# Editing a nanobody against a ParB/Sulfiredoxin domain-containing protein

The target was a ParB/Sulfiredoxin domain-containing protein from Pseudomonadota.

Target sequence: MSKYAPVNIETDVDGLGSFREENQVWKVTSLIYHVKDQELEVFELPLCGINLATTVWESGDLKIKDFAKHWKRANDADLSYPVILDDDGFIMDGWHRVAKALFLGLSTIKAVRFDKTPACDYIKSD

Starting nanobody, numbered sequentially rather than by an antibody scheme: QVQLVESGGGSVQAGGSLRLSCAASGVISGIALMGWFRQAPGKQREFVAAIDVDSGSPYYADSVKGRFTITRDNAKNTMYLQMDSLKPEDTAVYYCNAVQYSESDPPRDYWGQGTQVTVSS

All structures and binding outcomes here were predicted computationally, and none was measured in an experiment.

## 1. E103L/P106D

The first mutant changed Glu103 and Pro106 in the nanobody's CDR3. Neither had assignable contacts, because the starting design could not be placed reliably on the target.

It outperformed the start in silico and became the current lead. Asp106 lay against target Ala77, Asp78 and Tyr81, hydrogen-bonded to the Asp78 backbone and formed a salt bridge with target Arg97. Leu103 only grazed target Arg73. The aspartate looked like a plausible anchor, although the two edits were not separated.

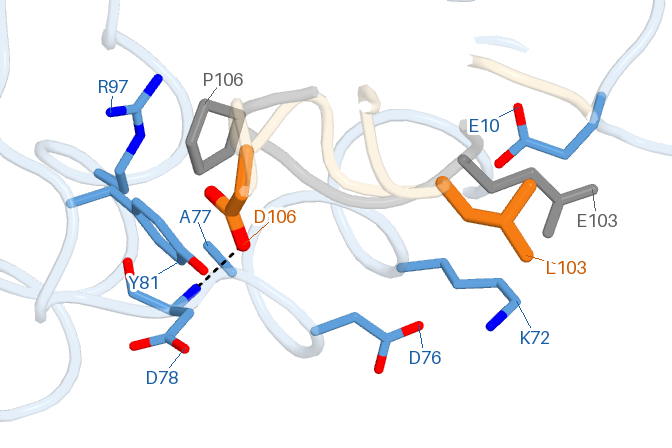
P106D and E103L near target Glu10, Ala77, Asp78, Tyr81 and Arg97, with old side chains in gray, new ones in orange and target residues in blue. Here and below, any dashes link polar atoms that lie close in one sampled model; the text counts only contacts that most of the models share.

## 2. S104Q

This edit lengthened CDR3 Ser104, which rested against target Arg73 and Asp76.

Computed binding went down sharply, and the mutant had no dependable placement. A serine fits close to a surface, so the longer glutamine may have lacked room.

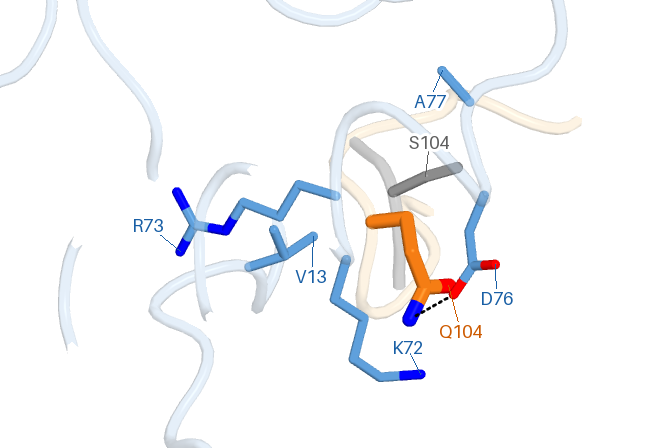
S104Q beside target Lys72, Arg73, Asp76 and Ala77.

## 3. Y59E/P107V

In the current lead, CDR2 Tyr59 touched target Ser30 and Tyr33, while CDR3 Pro107 touched target Ile32 and Tyr81.

Replacing both was predicted to be severely damaging, and the complex became uncertain. Glutamate traded an aromatic surface for a charge, and valine relaxed proline's restraint on the backbone. Either could have been responsible.

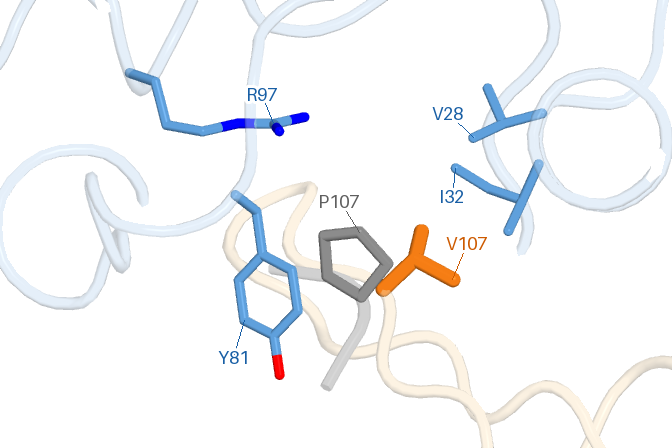
P107V with target Val28, Ile32, Tyr81 and Arg97.

## 4. D109E

CDR3 Asp109 formed a salt bridge with target Lys36. The edit kept its charge and added one methylene.

The mutant came out behind in the prediction. Glu109 retained the bridge, touched target Tyr81 and hydrogen-bonded to it through its own backbone, while binder Tyr101 gained contact with target Gly17. These gains did not explain the decline.

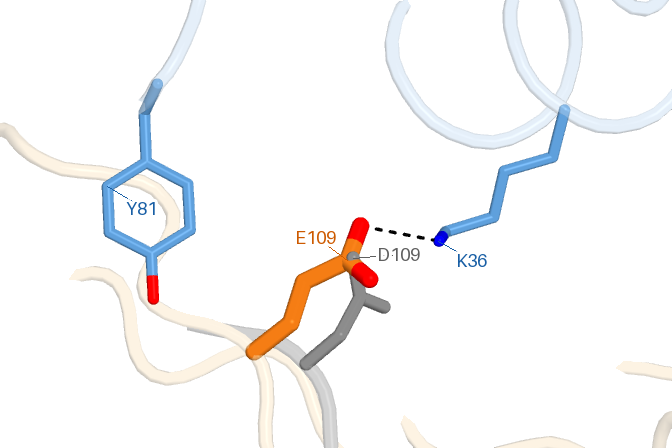
D109E between target Lys36 and Tyr81.

## 5. D106N

Here a neutral amide replaced binder Asp106, the partner of target Arg97 and the Asp78 backbone.

This mutant underperformed in silico. Asn106 kept the surrounding packing and hydrogen-bonded to the backbones of target Asp76 and Asp78, but the salt bridge was gone. Binder Tyr101 gained a hydrogen bond to target Asp93, while binder Asp52 and Ser104 lost packing against Thr29 and Arg73, respectively. The added hydrogen bonds apparently could not make up for the ion pair.

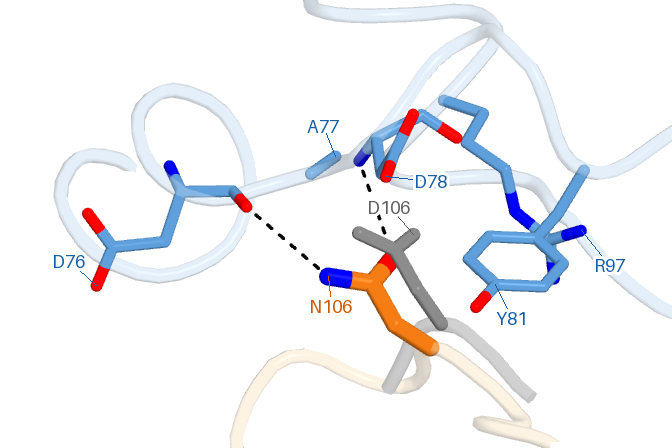
D106N among target Asp76, Ala77, Asp78, Tyr81 and Arg97.

## 6. D106E

The same aspartate, bridged to target Arg97, was next given a longer side chain with the same charge.

Computed binding went down. Glu106 still touched target Ala77, Asp78 and Tyr81 and bonded to the Asp78 backbone, yet made no salt bridge. Together with the asparagine result, this suggested that the site needed both a negative charge and aspartate's short reach.

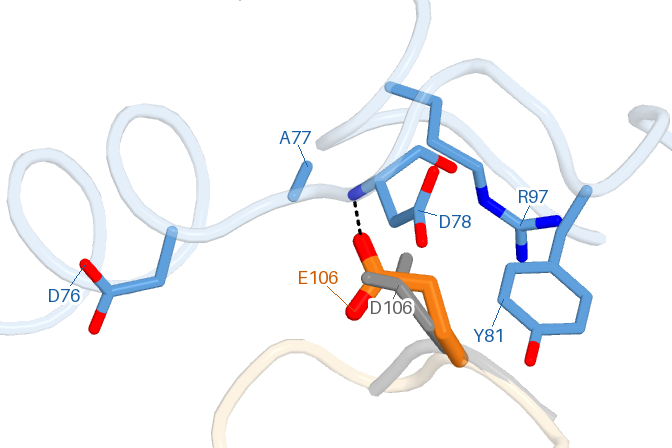
D106E among target Asp76, Ala77, Asp78, Tyr81 and Arg97.

## 7. A32I

CDR1 Ala32, which touched target Leu16, was enlarged to a branched hydrophobic residue.

The edit was predicted to be advantageous, and this mutant became the current lead. Binder Ile32 contacted target Thr29 instead. Binder Tyr101 now touched and hydrogen-bonded to target Asp93, and binder Ser104 exchanged its Asp76 contact for a hydrogen bond to the Arg73 backbone. The added bulk may have filled space against the target helix and helped seat CDR3.

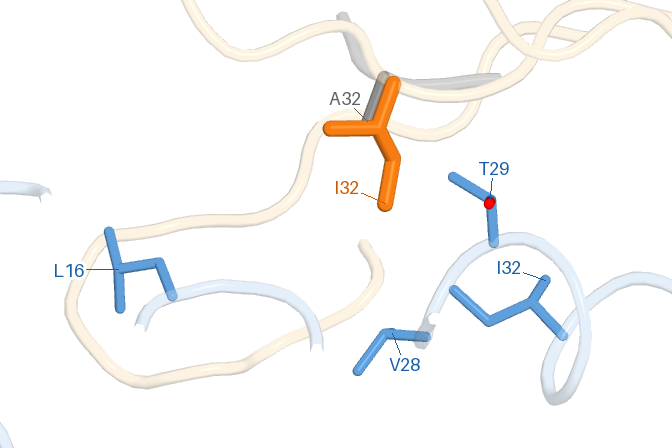
A32I near target Leu16, Val28, Thr29 and Ile32.

## 8. V99A/D106N

This mutant shortened CDR3 Val99, which lay against target Ile32, and neutralized binder Asp106, the partner of target Arg97.

It fell far behind in the prediction and could not be positioned with confidence. D106N alone had cost less in an earlier lead, so losing valine's hydrophobic contact probably added to the harm, although V99A was not tried alone.

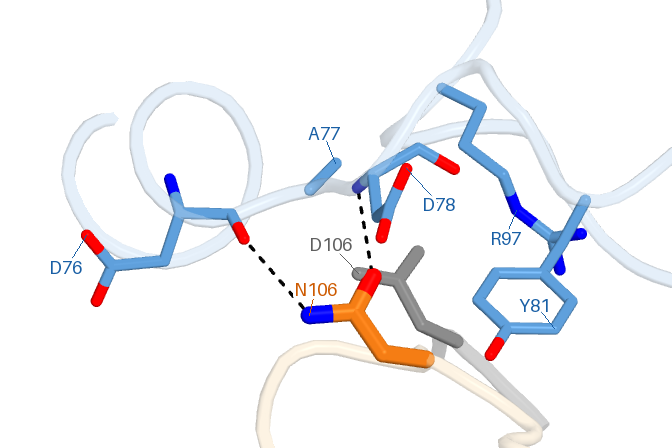
D106N with target Asp76, Ala77, Asp78, Tyr81 and Arg97.

## 9. Y59M

CDR2 Tyr59, now resting on target Tyr33 alone, was exchanged for methionine.

The mutant underperformed the current lead in silico. Met59 still reached Tyr33, and the close approach of two negative charges, binder Asp105 and target Asp93, even disappeared. A flexible chain may have covered the target's aromatic ring less well than a flat, rigid tyrosine.

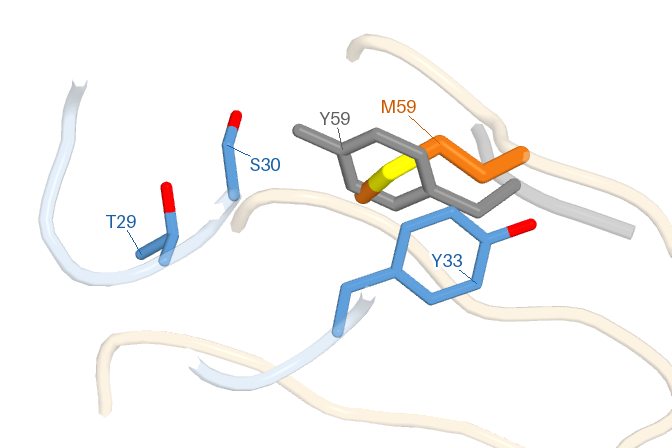
Y59M near target Thr29, Ser30 and Tyr33.

## 10. P107N

A small polar residue replaced CDR3 Pro107, which contacted target Ile32 and Tyr81.

Computed binding dropped steeply, and no trustworthy arrangement of the complex emerged. In this particular lead, the loop may have depended on proline's rigidity or packing, but there were no new contacts to check that against.

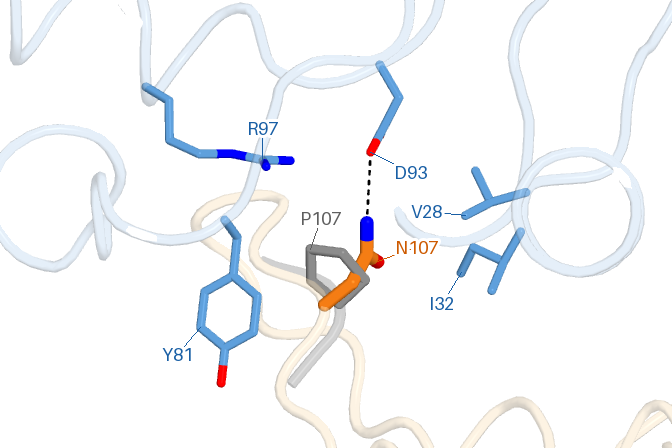
P107N with target Val28, Ile32, Tyr81, Asp93 and Arg97.

## 11. L103Q/D106Y

Binder Leu103 had come to rest against target Glu10 and Arg73, and binder Asp106 still bridged to target Arg97. This mutant made the first polar and the second aromatic.

The pair was predicted to be highly damaging. Gln103 only brushed target Glu10, Thr11 and Arg73. Tyr106 kept the local packing but lost both the salt bridge and the hydrogen bond to the Asp78 backbone. Binder Ser104 slipped from Ala77 and the Arg73 backbone toward Asp76, and binder Tyr101 lost packing against Asp93. The loop seemed to have loosened, though neither edit could be singled out.

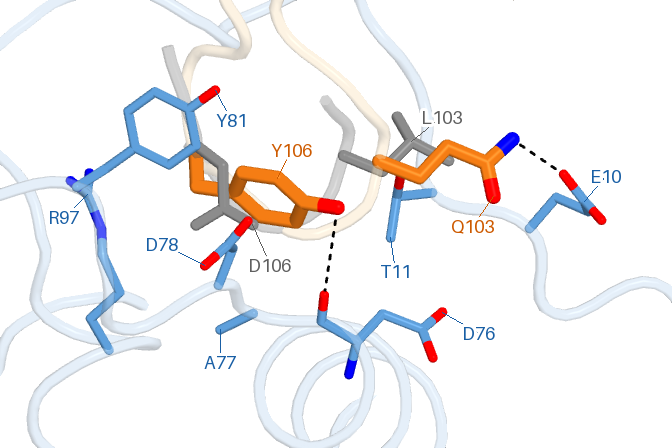
L103Q and D106Y near target Glu10, Thr11, Asp78, Tyr81 and Arg97.

## 12. D105T/D106Y

These edits removed neighboring CDR3 acids. Asp105 touched target Gly94, hydrogen-bonded to the Trp95 backbone and used its own backbone to bond to Arg97, while sitting near the like charge of Asp93. Asp106 supplied the Arg97 salt bridge.

The mutant underperformed badly in silico, and its placement was unreliable. Any relief of charge repulsion was presumably outweighed by the loss of polar anchoring.

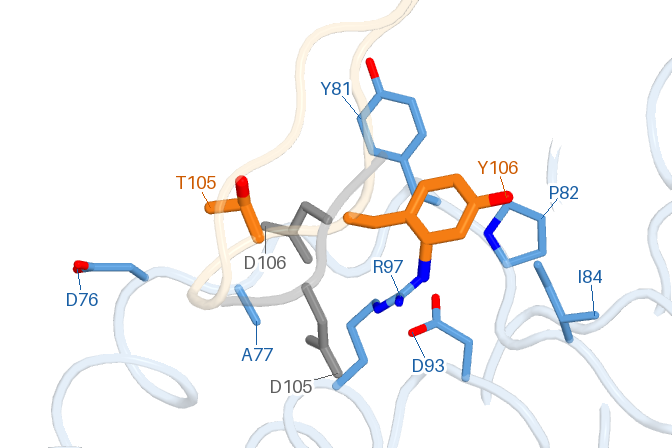
D105T and D106Y near target Tyr81, Ile84, Asp93 and Arg97.

## 13. N97D/P107Q

Binder Asn97, at the base of CDR3, made only glancing contact with target Lys36. Binder Pro107 lay against target Ile32 and Tyr81.

Changing both sent computed binding far down. Yet Asp97 formed a salt bridge with Lys36, Gln107 kept proline's partners, and binder Ile32 reached target Leu16. Binder Ser104 again slid from Ala77 and the Arg73 backbone toward Asp76, and binder Tyr101 lost packing against Asp93. A disturbed loop may have cost more than the new ion pair offered.

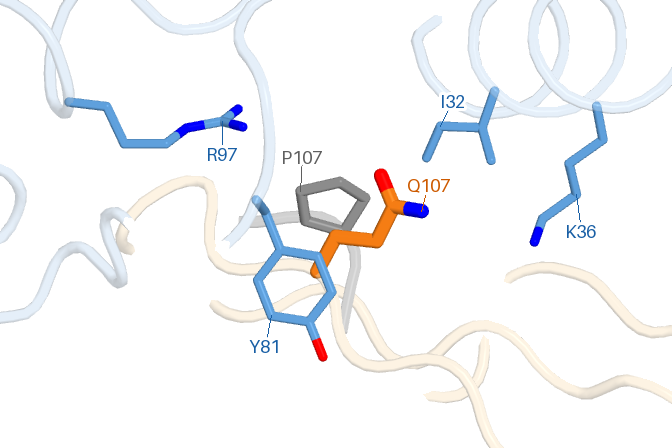
P107Q with target Ile32, Lys36, Tyr81 and Arg97.

## 14. D105N/D106L

Binder Asp105, which contacted target Gly94, Trp95 and Arg97, became an amide. Binder Asp106, bridged to Arg97, became hydrophobic.

This mutant came out far behind in the prediction, with no convincing fit to the target. As with the other replacements at 106, losing the ion pair was a likely contributor. The effect of D105N itself remained unknown.

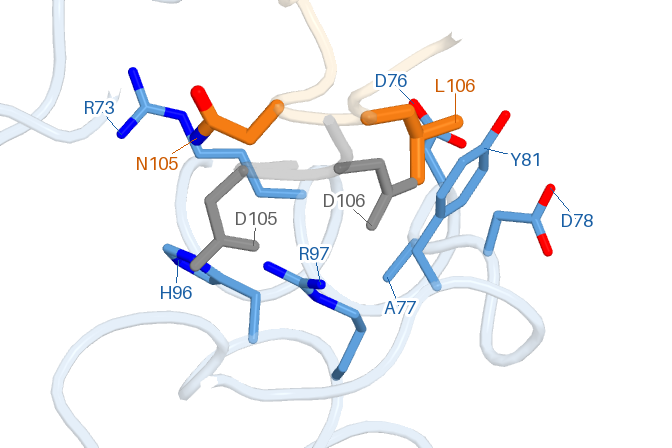
D105N and D106L near target Asp78, Tyr81, His96 and Arg97.

## 15. D52E/Y101R

CDR2 Asp52 formed a salt bridge with target Lys27 and both touched and hydrogen-bonded to Thr29. CDR3 Tyr101 touched target Val28 and Asp93, hydrogen-bonding to the latter.

Computed binding went up, and both edits passed into the current lead. Glu52 reproduced the aspartate's contacts. Arg101 kept the Val28 contact, formed a salt bridge with Asp93 and hydrogen-bonded to the target's Leu16 backbone. Binder Asp105 no longer crowded Asp93, binder Ile32 reached Leu16, and the backbone of binder Leu103 bonded to Arg73, while Pro107 lost contact with target Ile32. Better charge matching around Asp93 was a plausible explanation, though the edits came together.

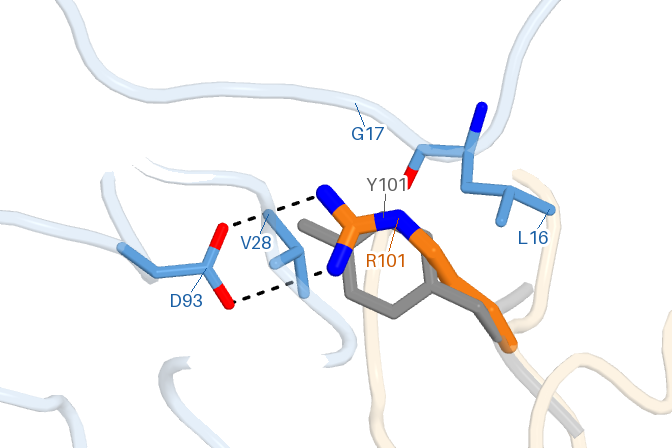
Y101R near target Leu16, Gly17, Val28 and Asp93.

## 16. P107N

The asparagine edit was repeated in the current lead, where binder Pro107 touched only target Tyr81.

This time it outperformed in silico and was carried forward. Asn107 lay against target Ile32 and hydrogen-bonded to Asp93. Binder Leu33 gained contact with target Thr29, while binder Leu103 and Asp106 lost contact with Glu10 and Tyr81, respectively.

Only D52E/Y101R separated this mutant from mutant 10. Arg101 may have secured the loop enough to make proline dispensable, letting the amide reach Asp93. An edit's predicted value could thus reverse with its background.

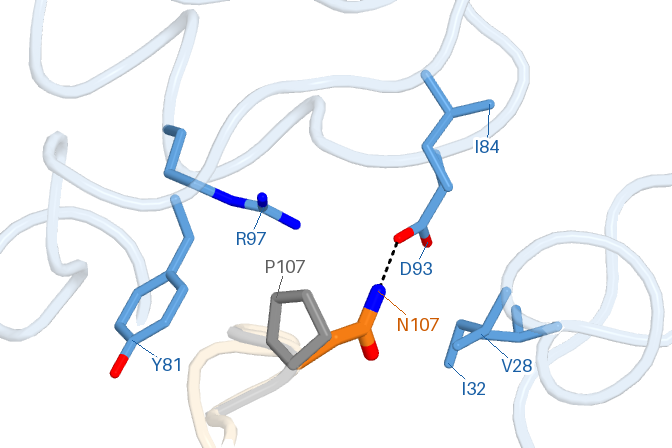
P107N with target Val28, Ile32, Tyr81, Ile84, Asp93 and Arg97.

## 17. I28L

CDR1 Ile28, which had no persistent contact with the target, was replaced by its isomer.

The edit was predicted to be tolerated, with essentially no change, and was not kept. Leu28 also stayed clear of the target, which probably explained the indifference.

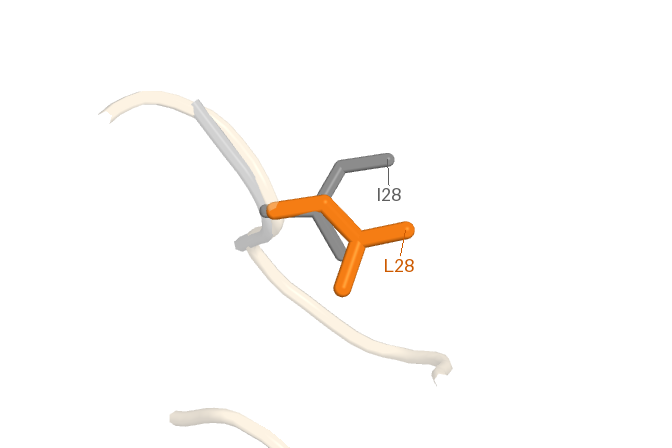
I28L, with no target residue close enough to be drawn.

## 18. I28L/E52D

The edit at non-contacting binder Ile28 was paired with a return to aspartate at binder Glu52, the partner of target Lys27 and Thr29.

The mutant came out about level in the prediction, so the current lead stood. Leu28 remained out of contact, and Asp52 made the same interactions as glutamate. Either acid appeared to serve, pointing to Y101R as the likelier source of the gain in mutant 15.

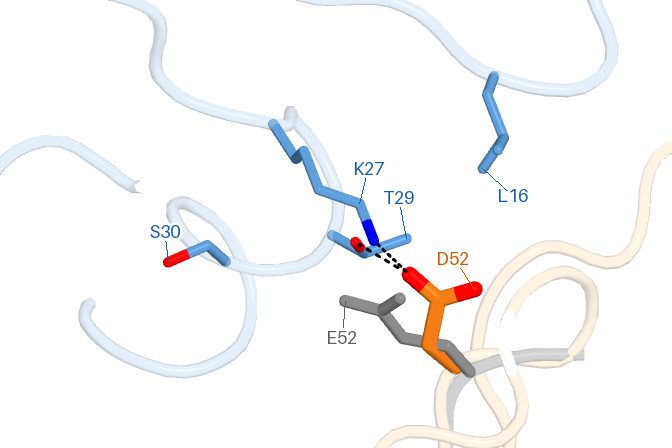
E52D near target Leu16, Lys27, Thr29 and Ser30.

## The resulting design

The best design overall was mutant 16, carrying A32I/D52E/Y101R/E103L/P106D/P107N. It far outperformed the start in silico and had a confidently predicted interface.

Final sequence: QVQLVESGGGSVQAGGSLRLSCAASGVISGIILMGWFRQAPGKQREFVAAIEVDSGSPYYADSVKGRFTITRDNAKNTMYLQMDSLKPEDTAVYYCNAVQRSLSDDNRDYWGQGTQVTVSS

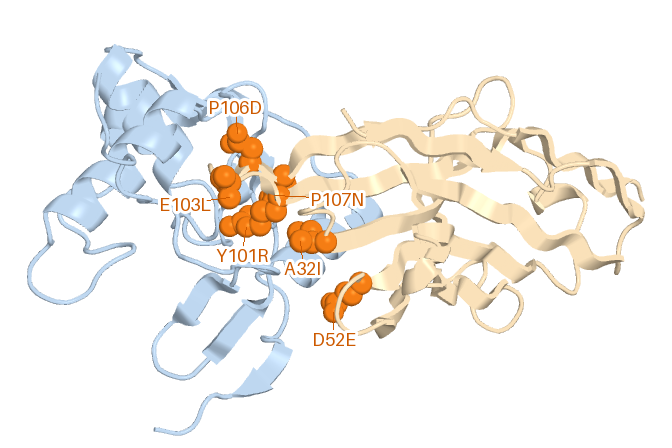
The whole final complex, with the target in pale blue, the binder in pale orange and side chains that differ from the start as orange spheres.

## What this target wants from a binder

The predictions favored well-placed charges. The clearest case was aspartate at binder position 106, facing target Arg97 and the Asp78 backbone. They also favored arginine at 101 against target Asp93, aspartate over glutamate at 109 against Lys36, and either acid at 52 against Lys27. Asparagine at 107 added a hydrogen bond to Asp93, but helped only once D52E/Y101R was present.

Hydrophobic and aromatic side chains covered the target's helical surface. Binder Ile32 met Leu16 and Thr29, Leu33 and Val99 met target Ile32, and Tyr59 met Tyr33. Framework Phe37 and Phe47, never edited, lay against Lys36, with Phe47 also reaching Tyr33 and Asp37. In CDR3, a small serine at 104 fitted against target Arg73, Asp76 and Ala77, the Leu103 backbone bonded to Arg73, Asp105 bonded to His96 and Arg97, and Arg108 rested on Tyr81.

The predictions argued against neutralizing or lengthening binder Asp106, enlarging Ser104 to glutamine, giving up the ring at 59, or replacing Pro107 without support elsewhere in the binder. Extra contacts alone did not ensure better computed binding.